Design review of a nanobody against Cmr5

The starting design was a nanobody (VHH) modelled against Cmr5, a CRISPR type III-B/RAMP module-associated protein from Cyanophyceae. It lay across the target's N-terminal strand and a neighbouring helical surface.

Target sequence: MSWEDFNLDKIAHELVKKYKDDEASKQVYKMRSTVHYGLERFWGEQLRLKEDKNNKKSQYWADTWDKLVITMHQASIQVPRTPEDLWDSQKFPLAYRKVTLSILTQLCDYMVWWTQRYKPTASNETDQEN

Starting nanobody: EVQVVESGGGLVQPGGSLRLSCAASGFTFGSRYVYYAWYRQAPGNQHERVAIIFDDGSTYYPDSVKGRFTISRDNAKNTGYLQMNSLKSEDTAVYYCARLGFSSRRLRAGLYWGQGTQVTVSS

The predicted pose of the binder on its target:
Amino acid sequence: MSWEDFNLDKIAHELVKKYKDDEASKQVYKMRSTVHYGLERFWGEQLRLKEDKNNKKSQYWADTWDKLVITMHQASIQVPRTPEDLWDSQKFPLAYRKVTLSILTQLCDYMVWWTQRYKPTASNETDQEN
Amino acid sequence: EVQVVESGGGLVQPGGSLRLSCAASGFTFGSRYVYYAWYRQAPGNQHERVAIIFDDGSTYYPDSVKGRFTISRDNAKNTGYLQMNSLKSEDTAVYYCARLGFSSRRLRAGLYWGQGTQVTVSS
Repeated sequence: MSWEDFNLDKIAHELVKKYKDDEASKQVYKMRSTVHYGLERFWGEQLRLKEDKNNKKSQYWADTWDKLVITMHQASIQVPRTPEDLWDSQKFPLAYRKVTLSILTQLCDYMVWWTQRYKPTASNETDQEN
Repeated sequence: EVQVVESGGGLVQPGGSLRLSCAASGFTFGSRYVYYAWYRQAPGNQHERVAIIFDDGSTYYPDSVKGRFTISRDNAKNTGYLQMNSLKSEDTAVYYCARLGFSSRRLRAGLYWGQGTQVTVSS
């Protein structure tokens, strides 16, 4: 019997670490809330954010999507890279969409956890001389 | 622990039929967010998923096997099946039963499959 772990915790850590020192790091909270509105909405944020002055925001969403695509490919589920195909129920059936969204939700959960670990804590305030 | 064991493979002539079985332990077919699939691999090729059944009973097949293969499960026996009809030489491969899970608290997200069962379609 073989077991192939998707390693979502490790993937999440690598994504968070890349952005931890930029204001774009806060995008992770919007990602986690956005999964409730579906894959198309999540994908669309990278495009919408191309107009933002901080181009790392769009890059963060795109990098996250790319990791999702790679992860789902391990299960032979082809996640489309274009909105035309993403909305095509023949190319991307509802059941595939459901499990892809579940994996994305878990990935975003891990990303929130890692982002919180890199935040300065209240202990920085207590390091002051008292 | 999660285990799946495939059986039912063998040698069959073109046009013939086989029924593969997938005995599961460590998880229950039909549980929420639990689904399983059949994959096949011929020498030198990547895995190809030939059937998948989801927790709601919906099924999907690639065009290469659609209409010839039927995936099913018997939740009372905790066993899955792949009925393969009208077999062709290009169906020759090792067939794997796989569970694709995303964890509840007990299982990490991943793909779990067995040792496989050989299917050979030859005249």

All structures and effects on binding described here were computed predictions, not measurements. Numbering is sequential along each chain and follows no antibody scheme.

The binder's Ala109, Leu111 and Trp113 paired backbone to backbone with target Phe6, Glu4 and Ser2, while its Arg108 and Tyr112 lay against target Trp3. Elsewhere in CDR3, Leu100 and Phe102 rested on the helices. Tyr35 of CDR1 and Phe54 and Tyr60 of CDR2 covered the target from Pro93 to Val99, and framework Tyr39 and Arg49 hydrogen-bonded to the backbone of target Ala75 and Ser76. Each mutant was made from the best design at the time, called the template, and compared with it.

1. As a result of R108D, predicted affinity decreased. The binder's Arg108 had leaned on target Trp3 and formed a salt bridge with Asp5. Aspartate would put one negative charge near another, a plausible cause, although the mutant could not be placed reliably. The template was kept.

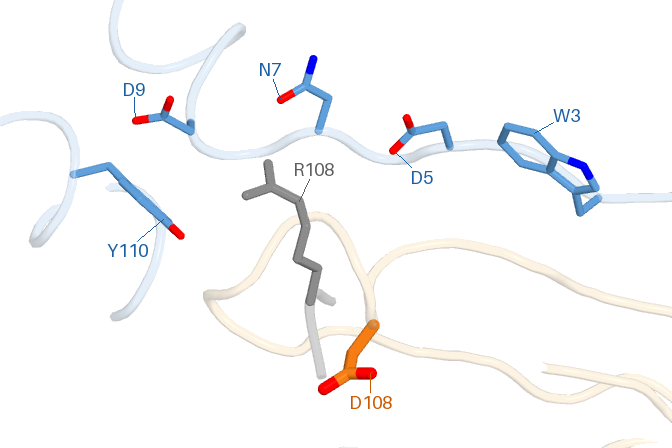
R108D near target Trp3, Asp5 and Asp9, with the old side chain gray, the new one orange and target residues blue. Dashes in these pictures mark polar contacts in a single prediction; the text goes by what most predictions agree on, which may be fewer bonds.

2. The F54W, L100V and S103H mutant underperformed the template in predicted binding and was dropped. Binder Phe54 had covered target Ala95, Tyr96 and Val99, Leu100 had met target Phe6 and Ala75, and Ser103 had grazed target Gln106. A larger ring or a shorter aliphatic chain may have spoiled the fit, but no dependable structure emerged to show which.

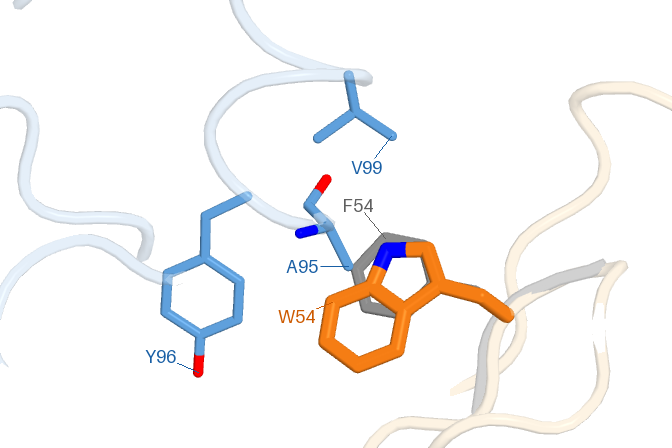
F54W laid onto the earlier pose, beside target Ala95, Tyr96 and Val99.

3. For the mutant with F54L, L100I and A109F, computed affinity was lower than the template's. The mutations removed the CDR2 ring from the target helix, changed the branching beside target Ala75 and added bulk next to target Phe6. The binding geometry was uncertain and the effects inseparable. None was kept.

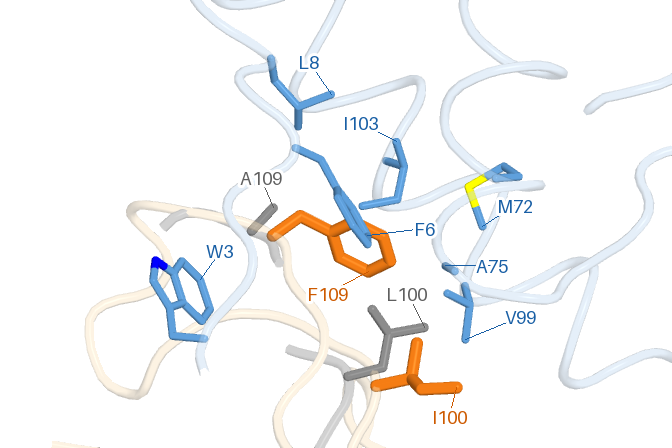
A109F and L100I among target Phe6, Leu8, Ala75 and Ile103.

4. Placed in the template, S58W appeared unfavorable to modelled binding. Ser58 of CDR2 had only brushed target Ala95. There may have been too little room for an indole at this edge, but the mutant gave no trustworthy contacts to confirm that. Serine stayed.

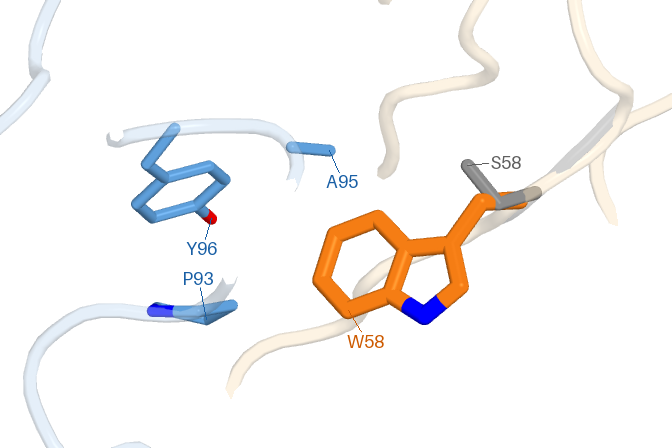
S58W laid onto the earlier pose, near target Pro93, Ala95 and Tyr96.

5. When Y35N, R108L and Y112W were made, the nanobody was predicted to bind worse. They took away the CDR1 ring on target Val99 and the charge paired with target Asp5, and enlarged the ring against target Trp3. Any of these could have contributed, and no clear pose resulted. The template was unchanged.

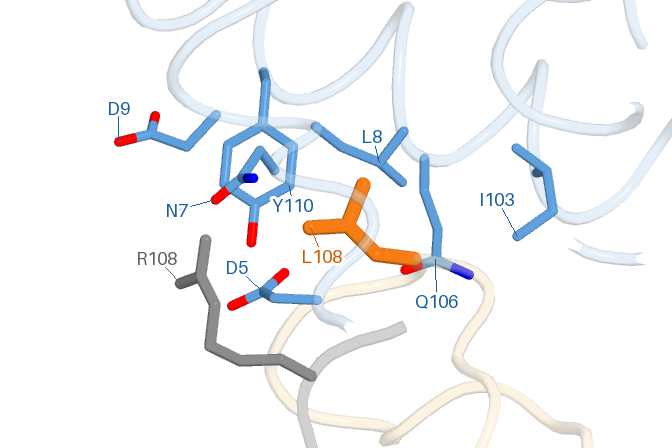
R108L laid onto the earlier pose, with target Asp5, Asn7 and Asp9.

6. With L107R, the modelled complex seemed far more tightly bound. Leu107 of CDR3 had had no consistent partner, whereas arginine formed a salt bridge with target Asp109 and hydrogen-bonded through its backbone to target Tyr110. A long cationic side chain probably suited this acidic neighbourhood, outweighing losses such as the bond from binder Tyr39 to target Ala75. This mutant became the template.

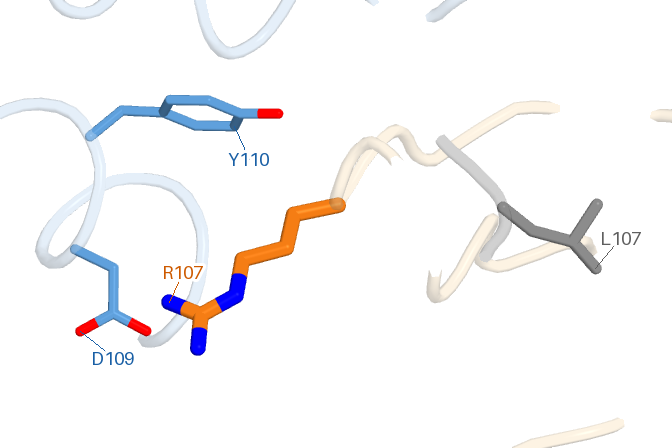
L107R beside target Asp109 and Tyr110, with the old binder laid onto the new pose.

7. As a result of S58A, L100Q and R108Y, predicted affinity fell sharply. Binder Leu100, now against target Phe6 and Val99, became polar, and position 108 lost the charge that paired with target Asp5. These looked costlier than trimming the peripheral Ser58, though no reliable pose supported that reading. All were discarded.

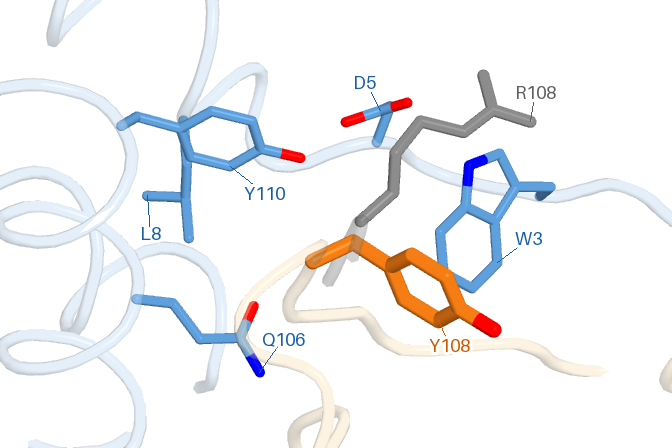
R108Y laid onto the earlier pose, near target Trp3, Asp5 and Tyr110.

8. The F102L mutant outperformed the template in predicted binding. In CDR3, phenylalanine had touched target Ile103 and Gln106, while leucine settled on target Ser102 and Ile103. The adjacent binder Ser103 gained hydrogen bonds to Gln106, suggesting that the smaller side chain let the loop sit better. Although binder Arg107 lost its salt bridge to target Asp109, F102L was carried forward.

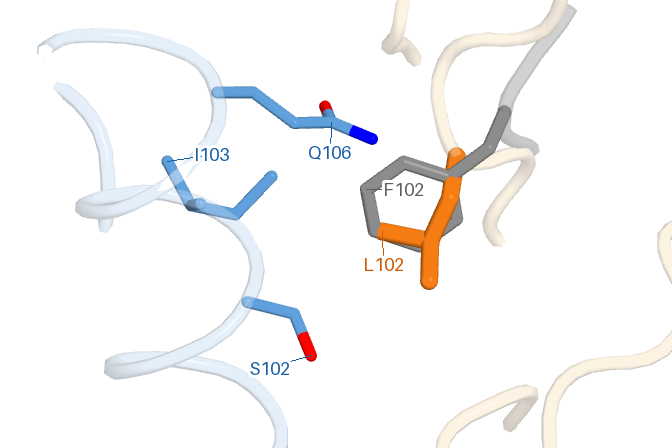
F102L against target Ser102, Ile103 and Gln106.

9. For L102F with L111R, computed affinity was lower than the template's. The binder shifted, and the restored phenylalanine lay on target Thr71, Met72, Ala75 and Ile103. Binder Arg111 lacked leucine's backbone bond to target Glu4 and only skimmed target Met1, Ser2 and Ser76. Undoing F102L might alone have explained the decline, so the arginine could not be judged. Neither was kept.

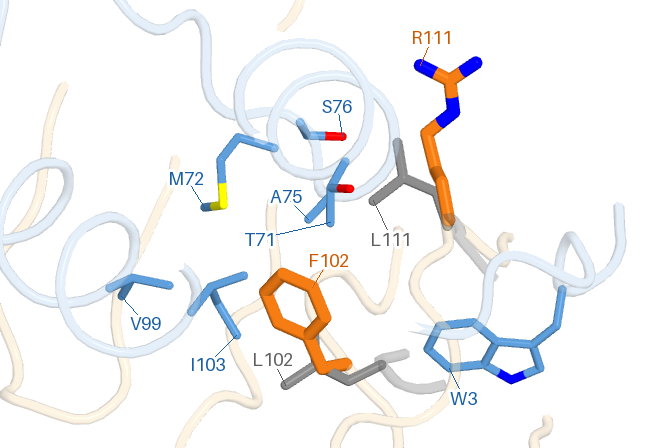
L102F and L111R with target Trp3, Thr71, Ser76 and Ile103, the old binder laid onto the new pose.

10. In the template, A109V appeared inconsequential for predicted binding. Valine preserved the backbone bond to target Phe6 and added packing against target Phe6, Leu8, Ile103 and Gln106. Losses elsewhere, including a hydrogen bond from binder Ser103 to Gln106, may have cancelled the gain. Alanine was retained.

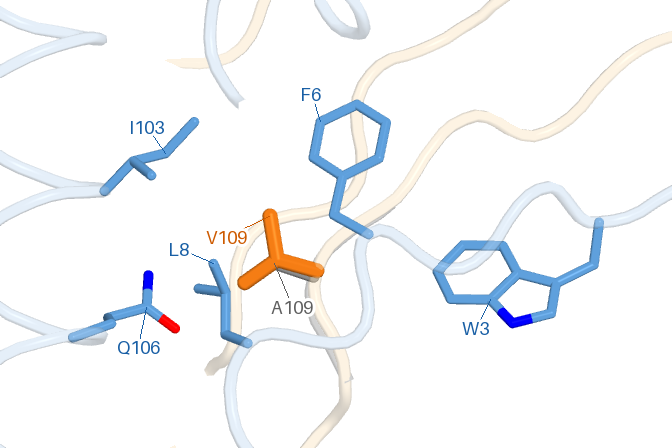
A109V among target Phe6, Leu8, Ile103 and Gln106.

11. When F54L and G110D were made, the nanobody was expected to bind much worse. Binder Phe54 had spanned target Ile77, Ala95, Tyr96 and Val99, a patch that leucine would probably cover less fully. In CDR3, Gly110 had lain close to target Glu4, where aspartate could add crowding and repulsion. The mutant had no well-defined placement and was dropped.

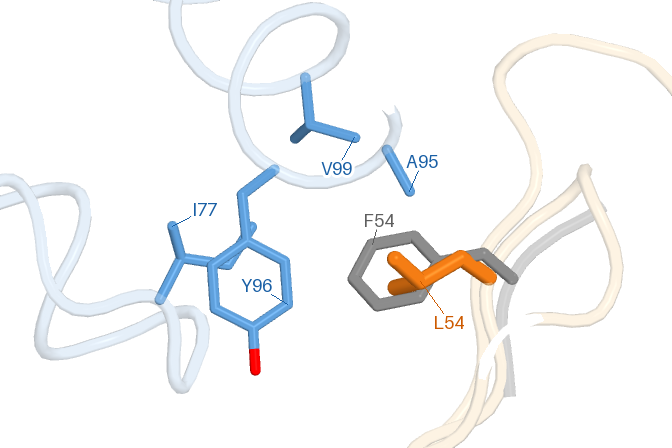
F54L laid onto the earlier pose, beside target Ile77, Ala95, Tyr96 and Val99.

12. With G110M, the modelled complex seemed far more loosely bound. Binder Gly110 had made only glancing contact with target Trp3, Glu4 and Phe6, but both its neighbours were backbone-bonded to that strand. No convincing pose was found for methionine. The pairing plausibly depended on glycine's small size or backbone freedom, and glycine stayed.

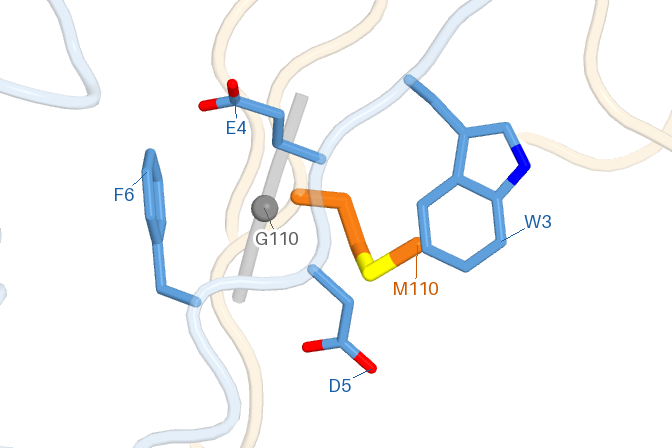
G110M alongside target Trp3, Glu4, Asp5 and Phe6.

13. After S103R, predicted affinity held about level. This CDR3 position kept its backbone hydrogen bond to target Gln106 but exchanged the side-chain bond for packing on target Gln106 and Tyr110. In CDR1, Val34 gained contact as Tyr33 lost it. The exchanges apparently balanced, and the mutation was not adopted.

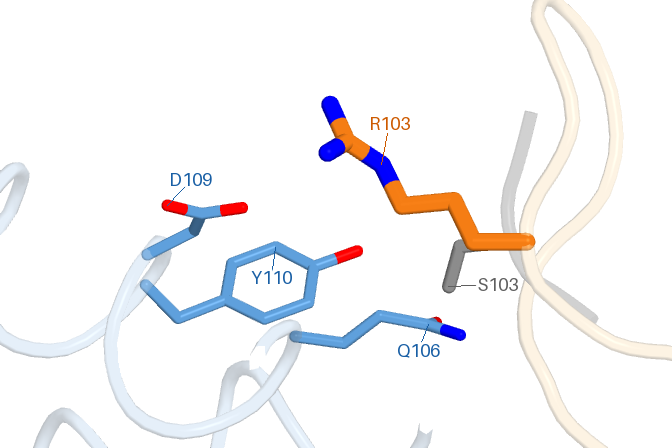
S103R near target Gln106, Asp109 and Tyr110.

14. The R108D mutant, remade on the current template, greatly underperformed it in predicted binding. Arginine had again contacted target Trp3 and paired with Asp5, and aspartate again left the pose unresolved. The same direction in two backgrounds supported charge repulsion as a cause. The template stood.

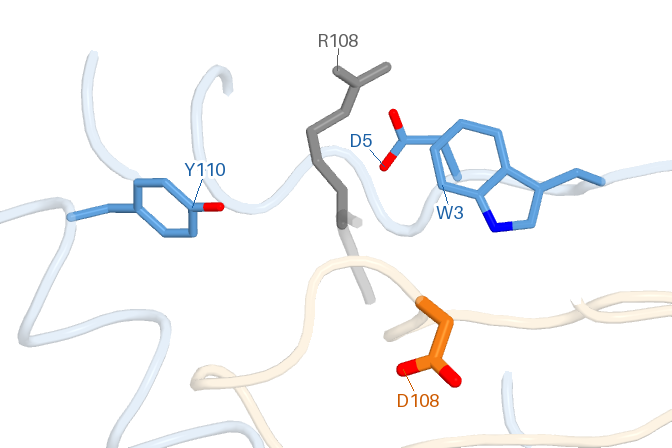
R108D laid onto the earlier pose, with target Trp3, Asp5 and Tyr110.

15. For R108Y with L111V, computed affinity was far below the template's. Tyrosine could not reproduce the salt bridge to target Asp5, and valine shortened the binder side chain that had rested on target Phe6. The mutant could not be positioned with confidence, nor the loss divided between its mutations. Both were set aside.

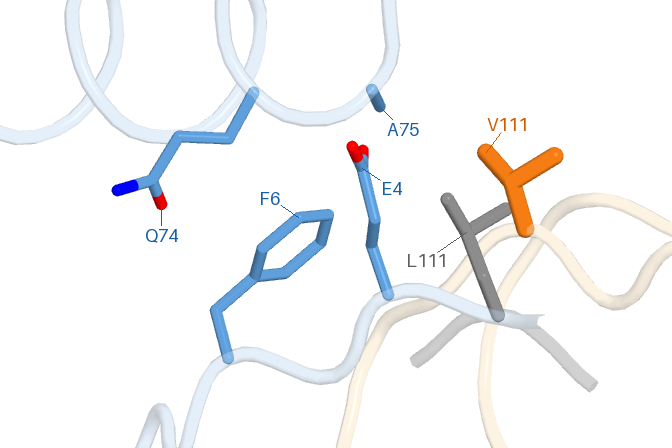
L111V near target Glu4, Phe6, Gln74 and Ala75.

16. Placed together in the template, V34L, G101S and A109F appeared favorable to predicted binding. Binder Phe109 kept the backbone bond and nestled among target Phe6, Leu8, Thr71, Ala75 and Ile103. Leu34 of CDR1 reached target Val99, while Ser101 of CDR3 found no stable partner, and binder Asp56 gained a salt bridge to target Lys98. Added hydrophobic burial was a likely cause, but no mutation was isolated, and A109F had also been in the lower-ranked mutant 3. All three were carried forward.

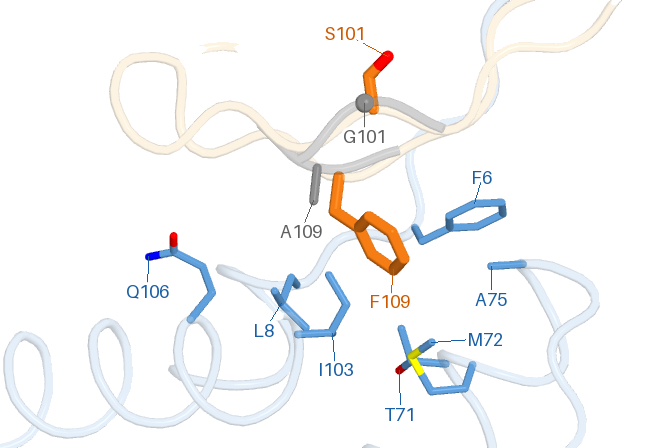
A109F and G101S with target Phe6, Leu8, Thr71, Ala75 and Ile103.

17. When F54T, F109Y and Y112H were made, the nanobody was predicted to bind much worse. Binder Thr54 still touched target Ala95 but no longer Tyr96 or Val99. Binder Tyr109 kept its backbone bond yet lost packing on target Phe6, Thr71 and Ala75, perhaps because its hydroxyl was hard to bury. Binder His112 remained on target Trp3. The template was kept.

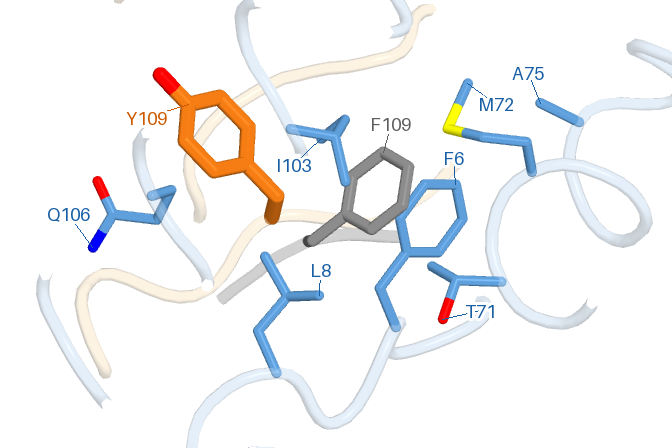
F109Y among target Phe6, Leu8, Thr71, Ile103 and Gln106.

18. With R108K and L111R, the modelled complex seemed more tightly bound. Unlike in mutant 9, binder Arg111 preserved the backbone bond to target Glu4, adding a salt bridge to it and hydrogen bonds to target Ser76 and the Gln74 backbone. Binder Lys108 lay on target Trp3 like the arginine before it, which in this template had already lacked the bridge to target Asp5. The contacts pointed toward Arg111, though it was never tested alone. Both mutations were kept.

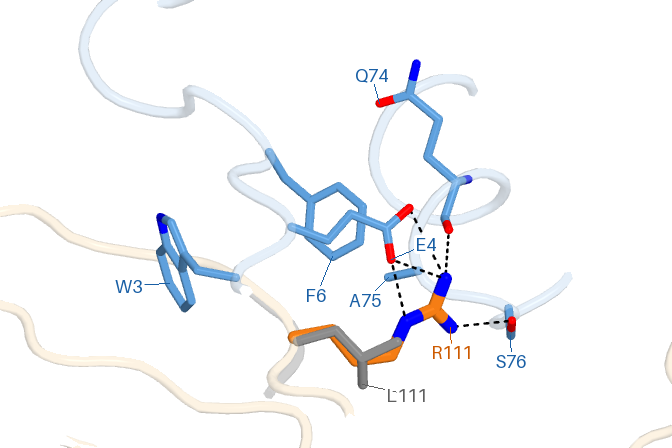
L111R with target Glu4, Phe6, Gln74 and Ser76.

Mutant 18 was the best design overall, with a confidently modelled interface and predicted binding far better than the start's. It carried V34L, G101S, F102L, L107R, R108K, A109F and L111R.

Final nanobody: EVQVVESGGGLVQPGGSLRLSCAASGFTFGSRYLYYAWYRQAPGNQHERVAIIFDDGSTYYPDSVKGRFTISRDNAKNTGYLQMNSLKSEDTAVYYCARLSLSSRRRKFGRYWGQGTQVTVSS

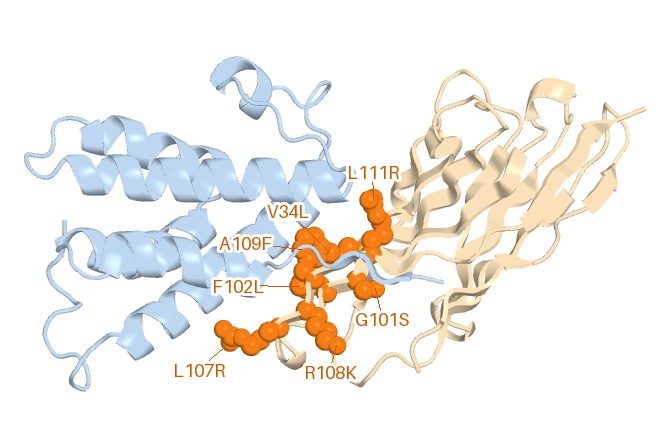
The final complex, with the target pale blue, the binder pale orange and side chains that differ from the start as orange spheres.

The predictions favored a binder that paired its backbone with the target's N-terminal strand through positions 109, 111 and 113, with glycine at 110. Around that pairing they favored long cationic side chains. Binder Arg107 gave the largest gain from a single mutation and finally paired with target Asp9, Arg111 engaged target Glu4, and arginine or lysine at 108 lay on target Trp3.

On the helices, the favored binder offered closely fitting hydrophobic groups: Phe54 over target Tyr96 and Val99, Leu34 on Val99, Leu100 on target Ala75, Leu102 on target Ile103, and Phe109 between strand and helices. Binder Tyr39, Arg49 and Asp56 supplied polar contacts to target Ser76, Tyr96 and Lys98.

Single mutations argued against aspartate at binder position 108, methionine at 110 and tryptophan at 58, and preferred leucine to phenylalanine at 102. Less certainly, because the mutations came in groups, the predictions also disfavored a neutral residue at 108, tyrosine at 109, and the replacement of Phe54 or Leu100.